# Mutating a nanobody against a Sphingomonadales tail assembly chaperone

The starting design is a nanobody that lays CDR2 and CDR3 across a helical face of its target, a tail assembly chaperone from Sphingomonadales.

Target: MDIGNLGKKIDLNPGTWIEDVPDMEGVRFLVRSTNFKPFKIASAGLARRSGKKLRTDAGVVNFAVTMGSALAEHILLDWDGVTENGKPLKYDAKKALALLTADDDFGIGDAYRRAVEWAGDQVAERIAETAEEAAGN

Starting nanobody: QVQLQESGGGLVQAGGSLRLSCKASGIIFSEYIMTWYRQAPGKERELVALITSQGLESTVDSVKGRFTISRDNVQNTVYLEMNNLKPEDTAVYYCNALDTEDFDDYWGQGTQVTVSS

Folding the sequences together gives this model.
């Protein structure tokens, strides 16, 4: 048995397919909720780190690296409908990391970071709605 | 106390190869994203390559196919293998360790790479 397949077999956070991504017709993402604890911890750390960077000039790891890697590691699991040079781009974790960490001003990396985060927020919203319905019983 | 120590820089002719190392102490190395940056004279510091705590790696387009990042979690070391070096690769190369949980980061002091034509 392949260890990679075994790891995927026991993944207790398999994600949800999110469609109708704004400004990305035909694209859907398989994403975890943005309330997934490893991502929540990373997001809180990013806010604290931003304050520390304002106090020091020691060096700055840019937002694309920090947020992009957090999204690639914890949120984005698969995609469908993504294209490169007009051709379908099959999901690949290294390609997703490269895309989500691309440091471009209002470029495709920024668009994908926003879209993946938005998609994860949709999952979080669905989970919250389900929990409220159950508690109302 | 966190310390990052780069090594392996030097002078090399165009087309040559170098292997940079960055040894970390004072951190739980396997929990960090390791990144190589470089800064050429008169230019801003730029991302070169990164490797996640889970071993996924990425390199920027300008070095893709020529540079490879890797990590050894037993030796607490990240590497940058640089092949087919070009004069435009001349820079000070910096190692960065970024905590995946709170995004605190640490920088090494840098190592000079000089590629002569």
């Amino acid at each position: 048995m392949d260890i990679g397949n075994l790891g995927k077999k026991i993944d207790l956070n398999p994600g949800t397919w999110i469609e109708d991504v704004p400004d990305m017709e035909g694209v859907r993402f398989l994403v975890r909720s943005t309330n997934f604890k490893p991502f929540k911890i990373a997001s809180a750390g990013l806010a604290r780190r931003s304050g520390k960077k304002l106090r020091t000039d020691a060096g700055v790891v840019n937002f694309a690296v920090t947020m992009g890697s957090a999204l690639a590691e914890h949120i984005l699991l698969d995609w469908d409908g993504v294209t490169e040079n007009g051709k379908p781009l099959k999901y690949d974790a290294k390609k997703a990391l490269a895309l989500l960490t691309a440091d471009d001003d209002f470029g495709i990396g920024d668009a994908y970071r926003r879209a993946v985060e938005w998609a994860g927020d949709q999952v979080a919203e669905r989970i919250a709605e389900t929990a409220e319905e159950a508690a109302g019983n | 106390q966190v310390q990052l120590q780069e090594s392996g820089g030097g002078l090399v002719q165009a087309g040559g190869s170098l292997r940079l190392s960055c040894k970390a102490s004072g951190i739980i190395f396997s929990e960090y994203i390791m990144t190589w940056y470089r800064q050429a004279p008169g230019k801003e510091r730029e991302l070169v390559a990164l490797i996640t705590s889970q071993g996924l790696e990425s390199t920027v387009d300008s070095v893709k196919g020529r540079f490879t990042i890797s990590r050894d979690n037993v030796q607490n070391t990240v590497y940058l293998e640089m092949n087919n070096l070009k004069p435009e690769d001349t820079a000070v190369y910096y190692c960065n360790a970024l905590d995946t949980e709170d995004f605190d980061d640490y920088w090494g002091q840098g190592t000079q790479v000089t590629v002569s034509s």

Numbering runs sequentially along each chain. In CDR2, Leu50, Thr52 and Ser58 gather around target Leu97, while Leu56 rests on target Ala93. In CDR3, Phe103 lies among target Ala42, Leu46, Arg49, Thr66 and Ala70, and Asp105 forms a salt bridge with target Arg49.

All structures, and all verdicts on binding, come from computation rather than measurement. Each mutant is compared with the parent sequence, meaning the best design so far.

## Leu50Arg + Leu98Phe

This pair is predicted to weaken binding. Leu50 contacts target Val65, Leu97 and Thr101, a largely nonpolar patch that probably suits arginine poorly. Leu98, against target Arg49 and Thr66, gains a bulky ring. The mutant cannot be placed reliably, so neither mutation can be singled out.

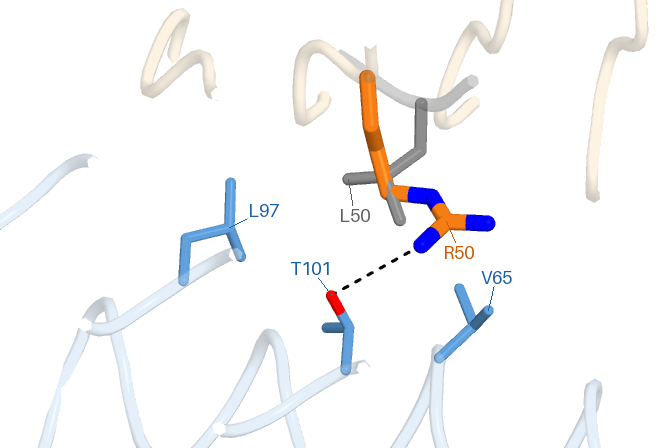
Leu50Arg beside target Val65, Leu97 and Thr101, with the old side chain gray, the new one orange and target residues blue. Each close-up shows one of several predicted models, with close polar atoms joined by dashes; the description keeps to bonds found in a majority of the models.

## Thr52Val + Leu56Ser + Phe103Tyr

The calculation disfavors this mutant and finds no dependable pose. It removes a hydroxyl beside target Glu73, shrinks the leucine on target Ala93, and adds a hydroxyl near target Leu46. Any of these could contribute.

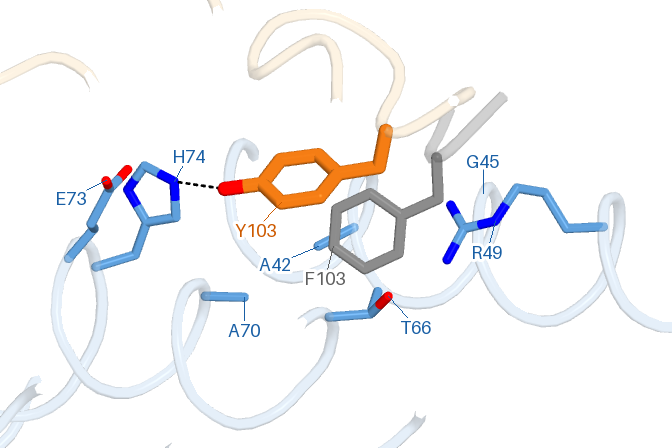
Phe103Tyr near target Ala42, Arg49, Thr66 and Ala70.

## Ser53Thr + Phe103Leu

The modelled interaction gets much stronger, and this becomes the parent sequence. Leu103 keeps the ring's contacts with target Leu46, Arg49 and Thr66, trading Ala42 and Ala70 for Gly45. Binder Ile33 reaches target Val65 and Leu56 gains target Lys94 and Leu97, although Asp105 loses its salt bridge.

Residue 53 only grazes target Glu73 before and after. A better fit of leucine against the helices is therefore the likelier explanation, though the mutations are not tested separately.

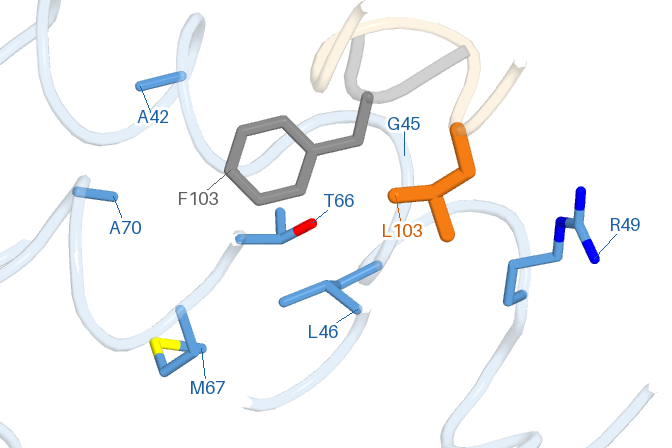
Phe103Leu among target Gly45, Leu46, Arg49 and Thr66.

## Thr52Asp + Gln54Tyr + Ser58Ile

This mutant scores far below the parent sequence, with no trustworthy pose. Thr52 now hydrogen-bonds to target Glu73, so aspartate would put like charges together. Tyrosine adds bulk beside the same glutamate, and isoleucine may crowd target Leu97 and Ala98.

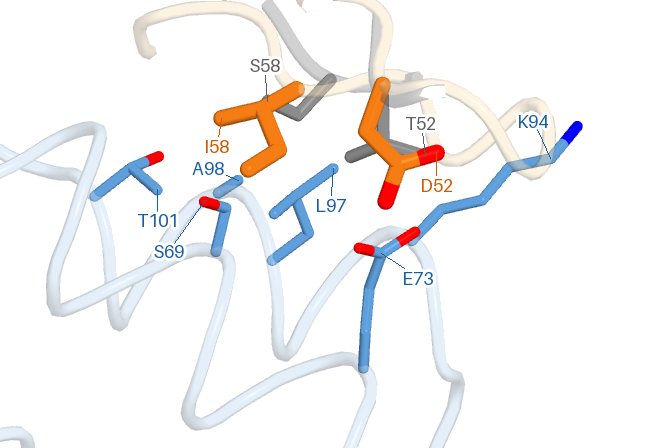
Ser58Ile and Thr52Asp laid onto the parent's pose, near target Glu73, Leu97 and Ala98.

## Gln54Lys + Asp102Ser

Together these are predicted to be very harmful. Lysine might seem a natural partner for target Glu73, which Gln54 touches, but it finds no lasting contact. Ser102 gives up a salt bridge to target Arg48. The pose shifts, and binder Thr100 loses its hydrogen bonds to the backbone of target Ala42 and Gly45.

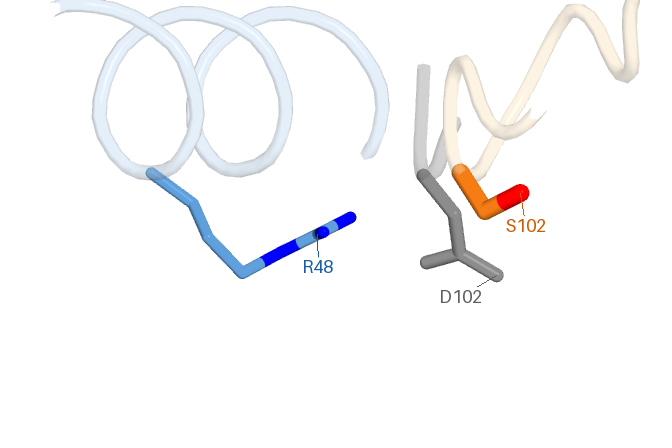
Asp102Ser beside target Arg48, with the parent laid onto the new pose.

## Gln54Lys + Thr100Pro

This pair is predicted to be harmless but no help, so it is not kept. Here Lys54 does lie against target Glu73. Proline, lacking both a hydroxyl and a backbone NH, drops Thr100's hydrogen bonds, and Asp102's bridge to target Arg48 also goes. The contacts do not explain why these losses are tolerated.

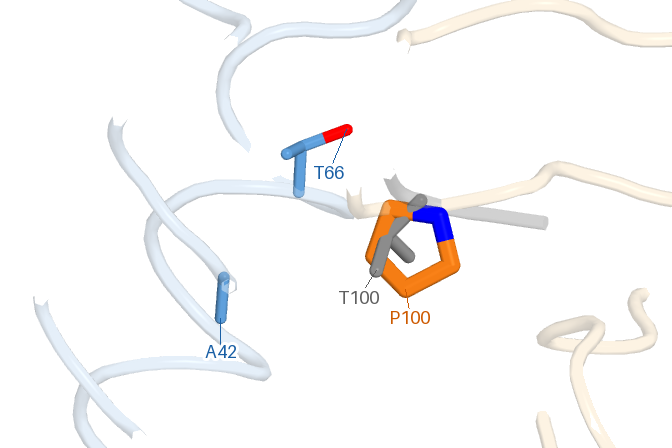
Thr100Pro near target Ala42 and Thr66.

## Leu56Ile

Conservative as it looks, this mutation is strongly disfavored by the calculation. Leu56 lies against target Ala93, Lys94 and Leu97, whereas the mutant has no convincing placement. Isoleucine is similarly hydrophobic but branches nearer the backbone, suggesting that shape matters here.

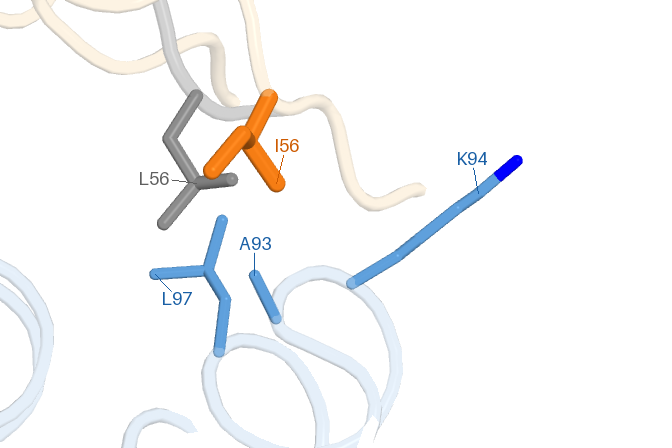
Leu56Ile beside target Ala93, Lys94 and Leu97.

## Ser58Thr + Thr100Pro + Asp102Ser

This combination scores above the parent sequence and replaces it. Thr58 keeps serine's contacts with target Leu97 and Ala98, and adds packing against target Lys94 and a hydrogen bond to its backbone.

Pro100 and Ser102 surrender their predecessors' polar contacts and only skim the surface, while binder Leu103 gains target Lys53 and a backbone hydrogen bond to target Asn62. Thr58 is a plausible source of the gain, but it is not isolated.

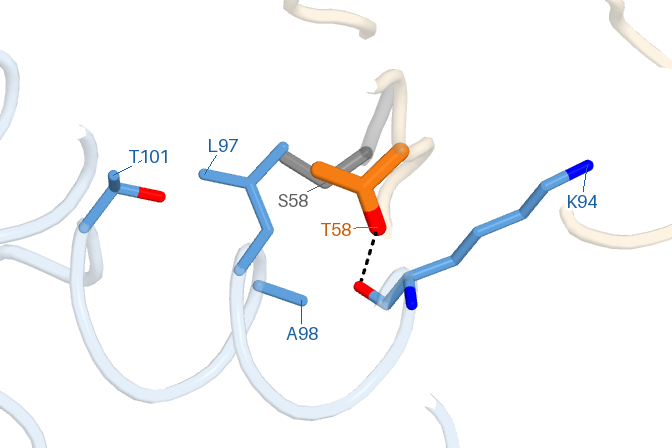
Ser58Thr among target Lys94, Leu97, Ala98 and Thr101.

## Thr58Asn

Predicted binding weakens sharply, and no reliable pose emerges. Asparagine can hydrogen-bond, but it is longer and lacks threonine's methyl. It probably cannot both reach the backbone of target Lys94 and fit against Leu97 and Ala98.

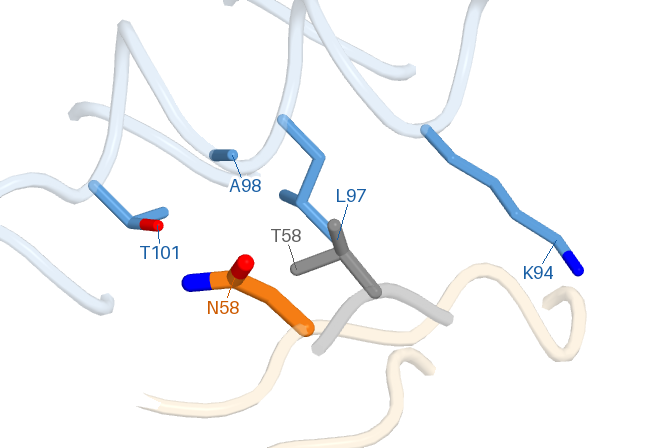
Thr58Asn near target Lys94, Leu97 and Ala98.

## Thr58Ser + Ser102Gly + Leu103Thr

The modelled interaction gets much weaker. Ser58 lets go of target Lys94, and the smaller, more polar Thr103 leaves target Leu46, Lys53 and Thr66 for Arg48. Binder Asp104 loses its salt bridge to target Lys53. A new backbone hydrogen bond from Gly102 to target Arg49 apparently cannot compensate.

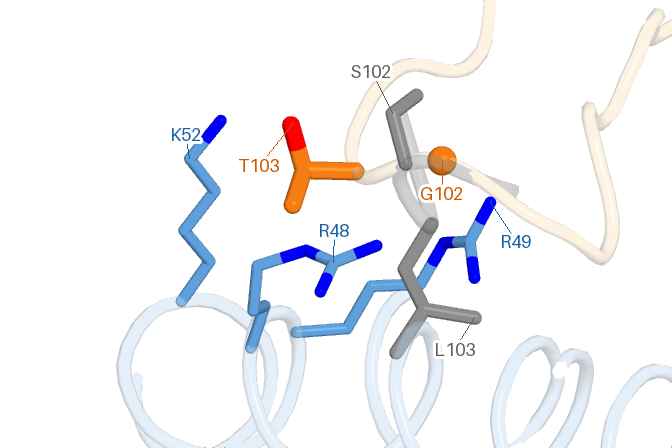
Leu103Thr and Ser102Gly near target Arg48, Arg49 and Lys52, with the parent laid onto the new pose.

## Leu56Lys

Lysine here is predicted to be very harmful, and the pose becomes uncertain. Leu56 touches target Glu73, Ala93 and Leu97. A positive charge might pair with the glutamate, but covering the two nonpolar residues seems to matter more.

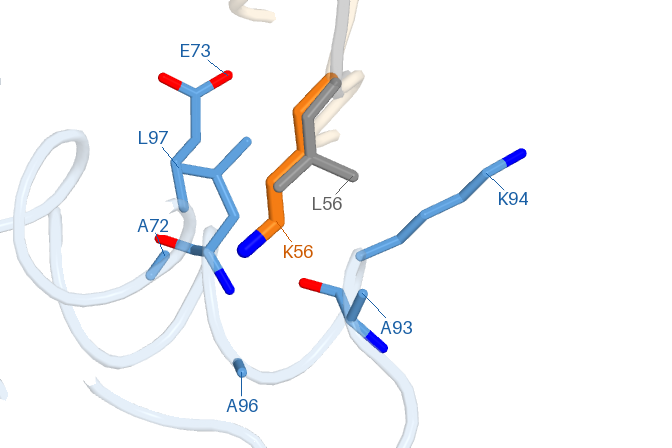
Leu56Lys laid onto the parent's pose, near target Glu73, Ala93 and Leu97.

## Thr52Val

This mutant scores below the parent sequence. Valine has nearly threonine's shape, keeps target Glu73 and Leu97 in contact and adds Ser69, but cannot hydrogen-bond to Glu73. That points to a useful hydroxyl, although binder Leu50 also loses target Val65.

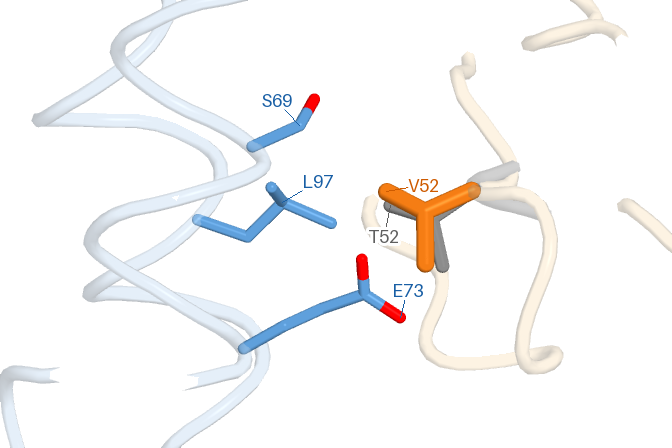
Thr52Val beside target Ser69, Glu73 and Leu97.

## Ile33Phe + Thr52Asn + Leu56Tyr

The calculation heavily disfavors this trio and cannot settle on a pose. Rings replace the aliphatic side chains on target Val65 and Ala93, and asparagine alters the hydrogen-bonding partner of target Glu73. Crowding is a reasonable guess.

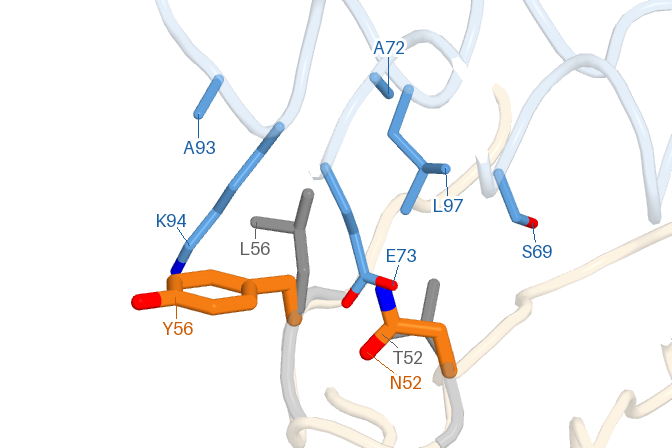
Leu56Tyr and Thr52Asn laid onto the parent's pose, near target Glu73, Ala93 and Leu97.

## Pro100Glu + Leu103Phe

These mutations are predicted to weaken binding greatly. Where proline made little contact, Glu100 brings a negative charge near target Glu73. Phe103 regains target Ala42, but the pose shifts, costing Ile33 its contact with target Val65 and Thr58 its hydrogen bond. Both repulsion and ring bulk may contribute.

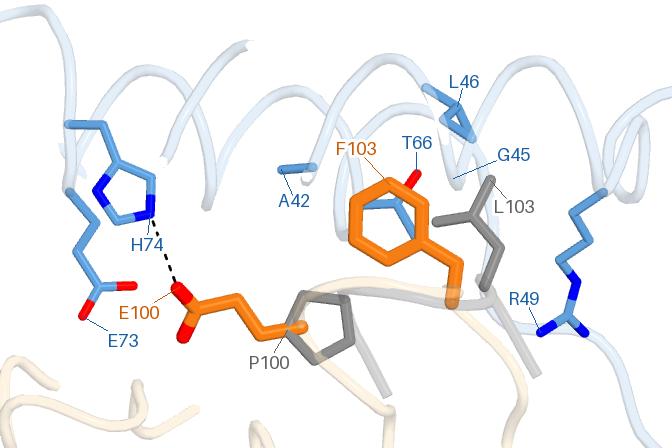
Leu103Phe and Pro100Glu near target Ala42, Leu46 and Glu73, with the parent laid onto the new pose.

## Asp105Ser

This mutation is favored by the calculation and carried forward. Both side chains hydrogen-bond to target Asn62, so the contacts do not explain the gain. Perhaps neutral serine is cheaper to shield from water than an aspartate that no longer has its salt bridge.

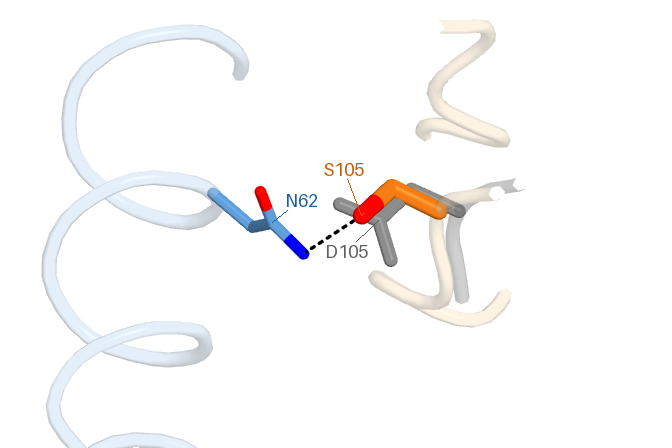
Asp105Ser beside target Asn62.

## Leu56Phe + Leu98Met + Asp104Asn

The mutant scores far below the new parent sequence and has no dependable pose. Asn104 removes the charge paired with target Lys53, Met98 puts a more flexible chain by target Asn62 and Val65, and Phe56 adds bulk by target Ala93.

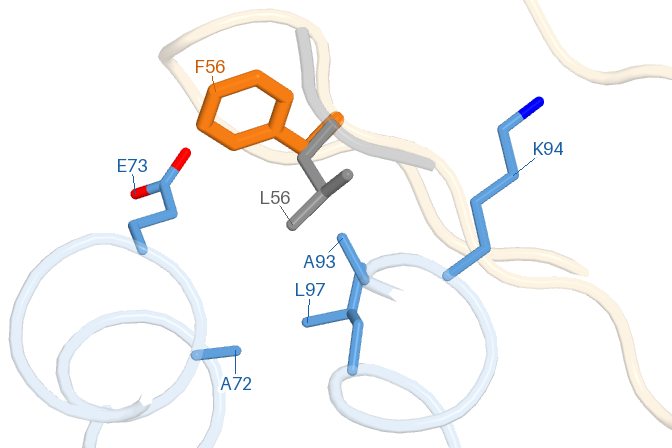
Leu56Phe from the triple mutant laid onto the parent's pose, near target Ala72, Ala93 and Leu97.

## Leu56Phe

On its own, this mutation is predicted to weaken binding severely, again leaving the pose unresolved. Leucine fits among target Ala72, Glu73, Ala93 and Leu97, where a rigid ring probably does not. This could account for the preceding result, leaving the other two mutations unjudged.

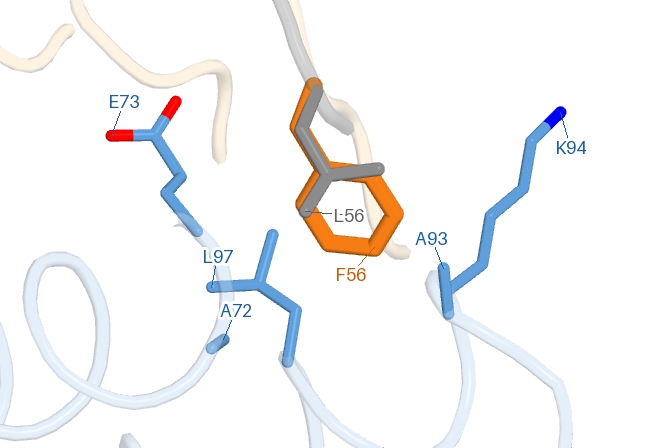
Leu56Phe alone laid onto the parent's pose, near target Ala72, Glu73, Ala93 and Leu97.

## What this target wants

The best design carries Ser53Thr + Ser58Thr + Thr100Pro + Asp102Ser + Phe103Leu + Asp105Ser. It scores far above the start, and its interface is modelled with confidence.

Final nanobody: QVQLQESGGGLVQAGGSLRLSCKASGIIFSEYIMTWYRQAPGKERELVALITTQGLETTVDSVKGRFTISRDNVQNTVYLEMNNLKPEDTAVYYCNALDPESLDSYWGQGTQVTVSS

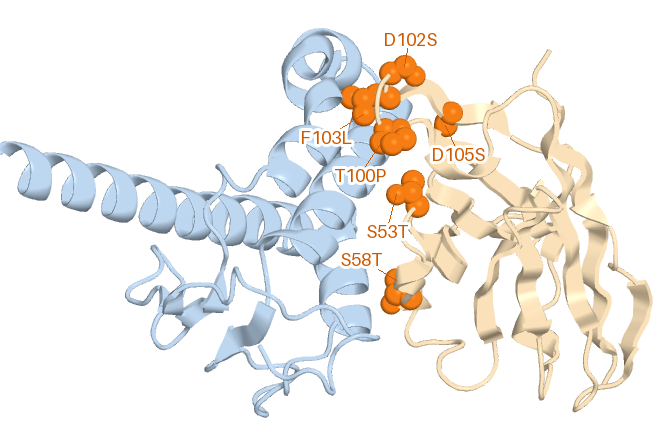
The final complex, with the target pale blue, the binder pale orange and the mutated side chains as orange spheres.

The predictions favor a closely fitted CDR2 around target Leu97: leucines at 50 and 56, a threonine at 52 to hydrogen-bond with target Glu73, and another at 58 to reach the backbone of target Lys94. Single mutants support the choices at 52, 56 and 58.

In CDR3 they favor serine over aspartate at 105 and, on evidence from combined mutations, leucine at 103 against target Leu46 and Thr66. Binder Ile33 and Leu98 cover target Val65, while binder Glu57, Asp61, Glu101 and Asp104 pair with target Lys94, Lys95, Arg48 and Lys53, respectively.

The predictions argue against a ring, a charge or beta-branching at binder position 56, asparagine at 58, and losing the hydroxyl at 52. More tentatively, they discourage arginine at 50 and new acidic side chains near target Glu73.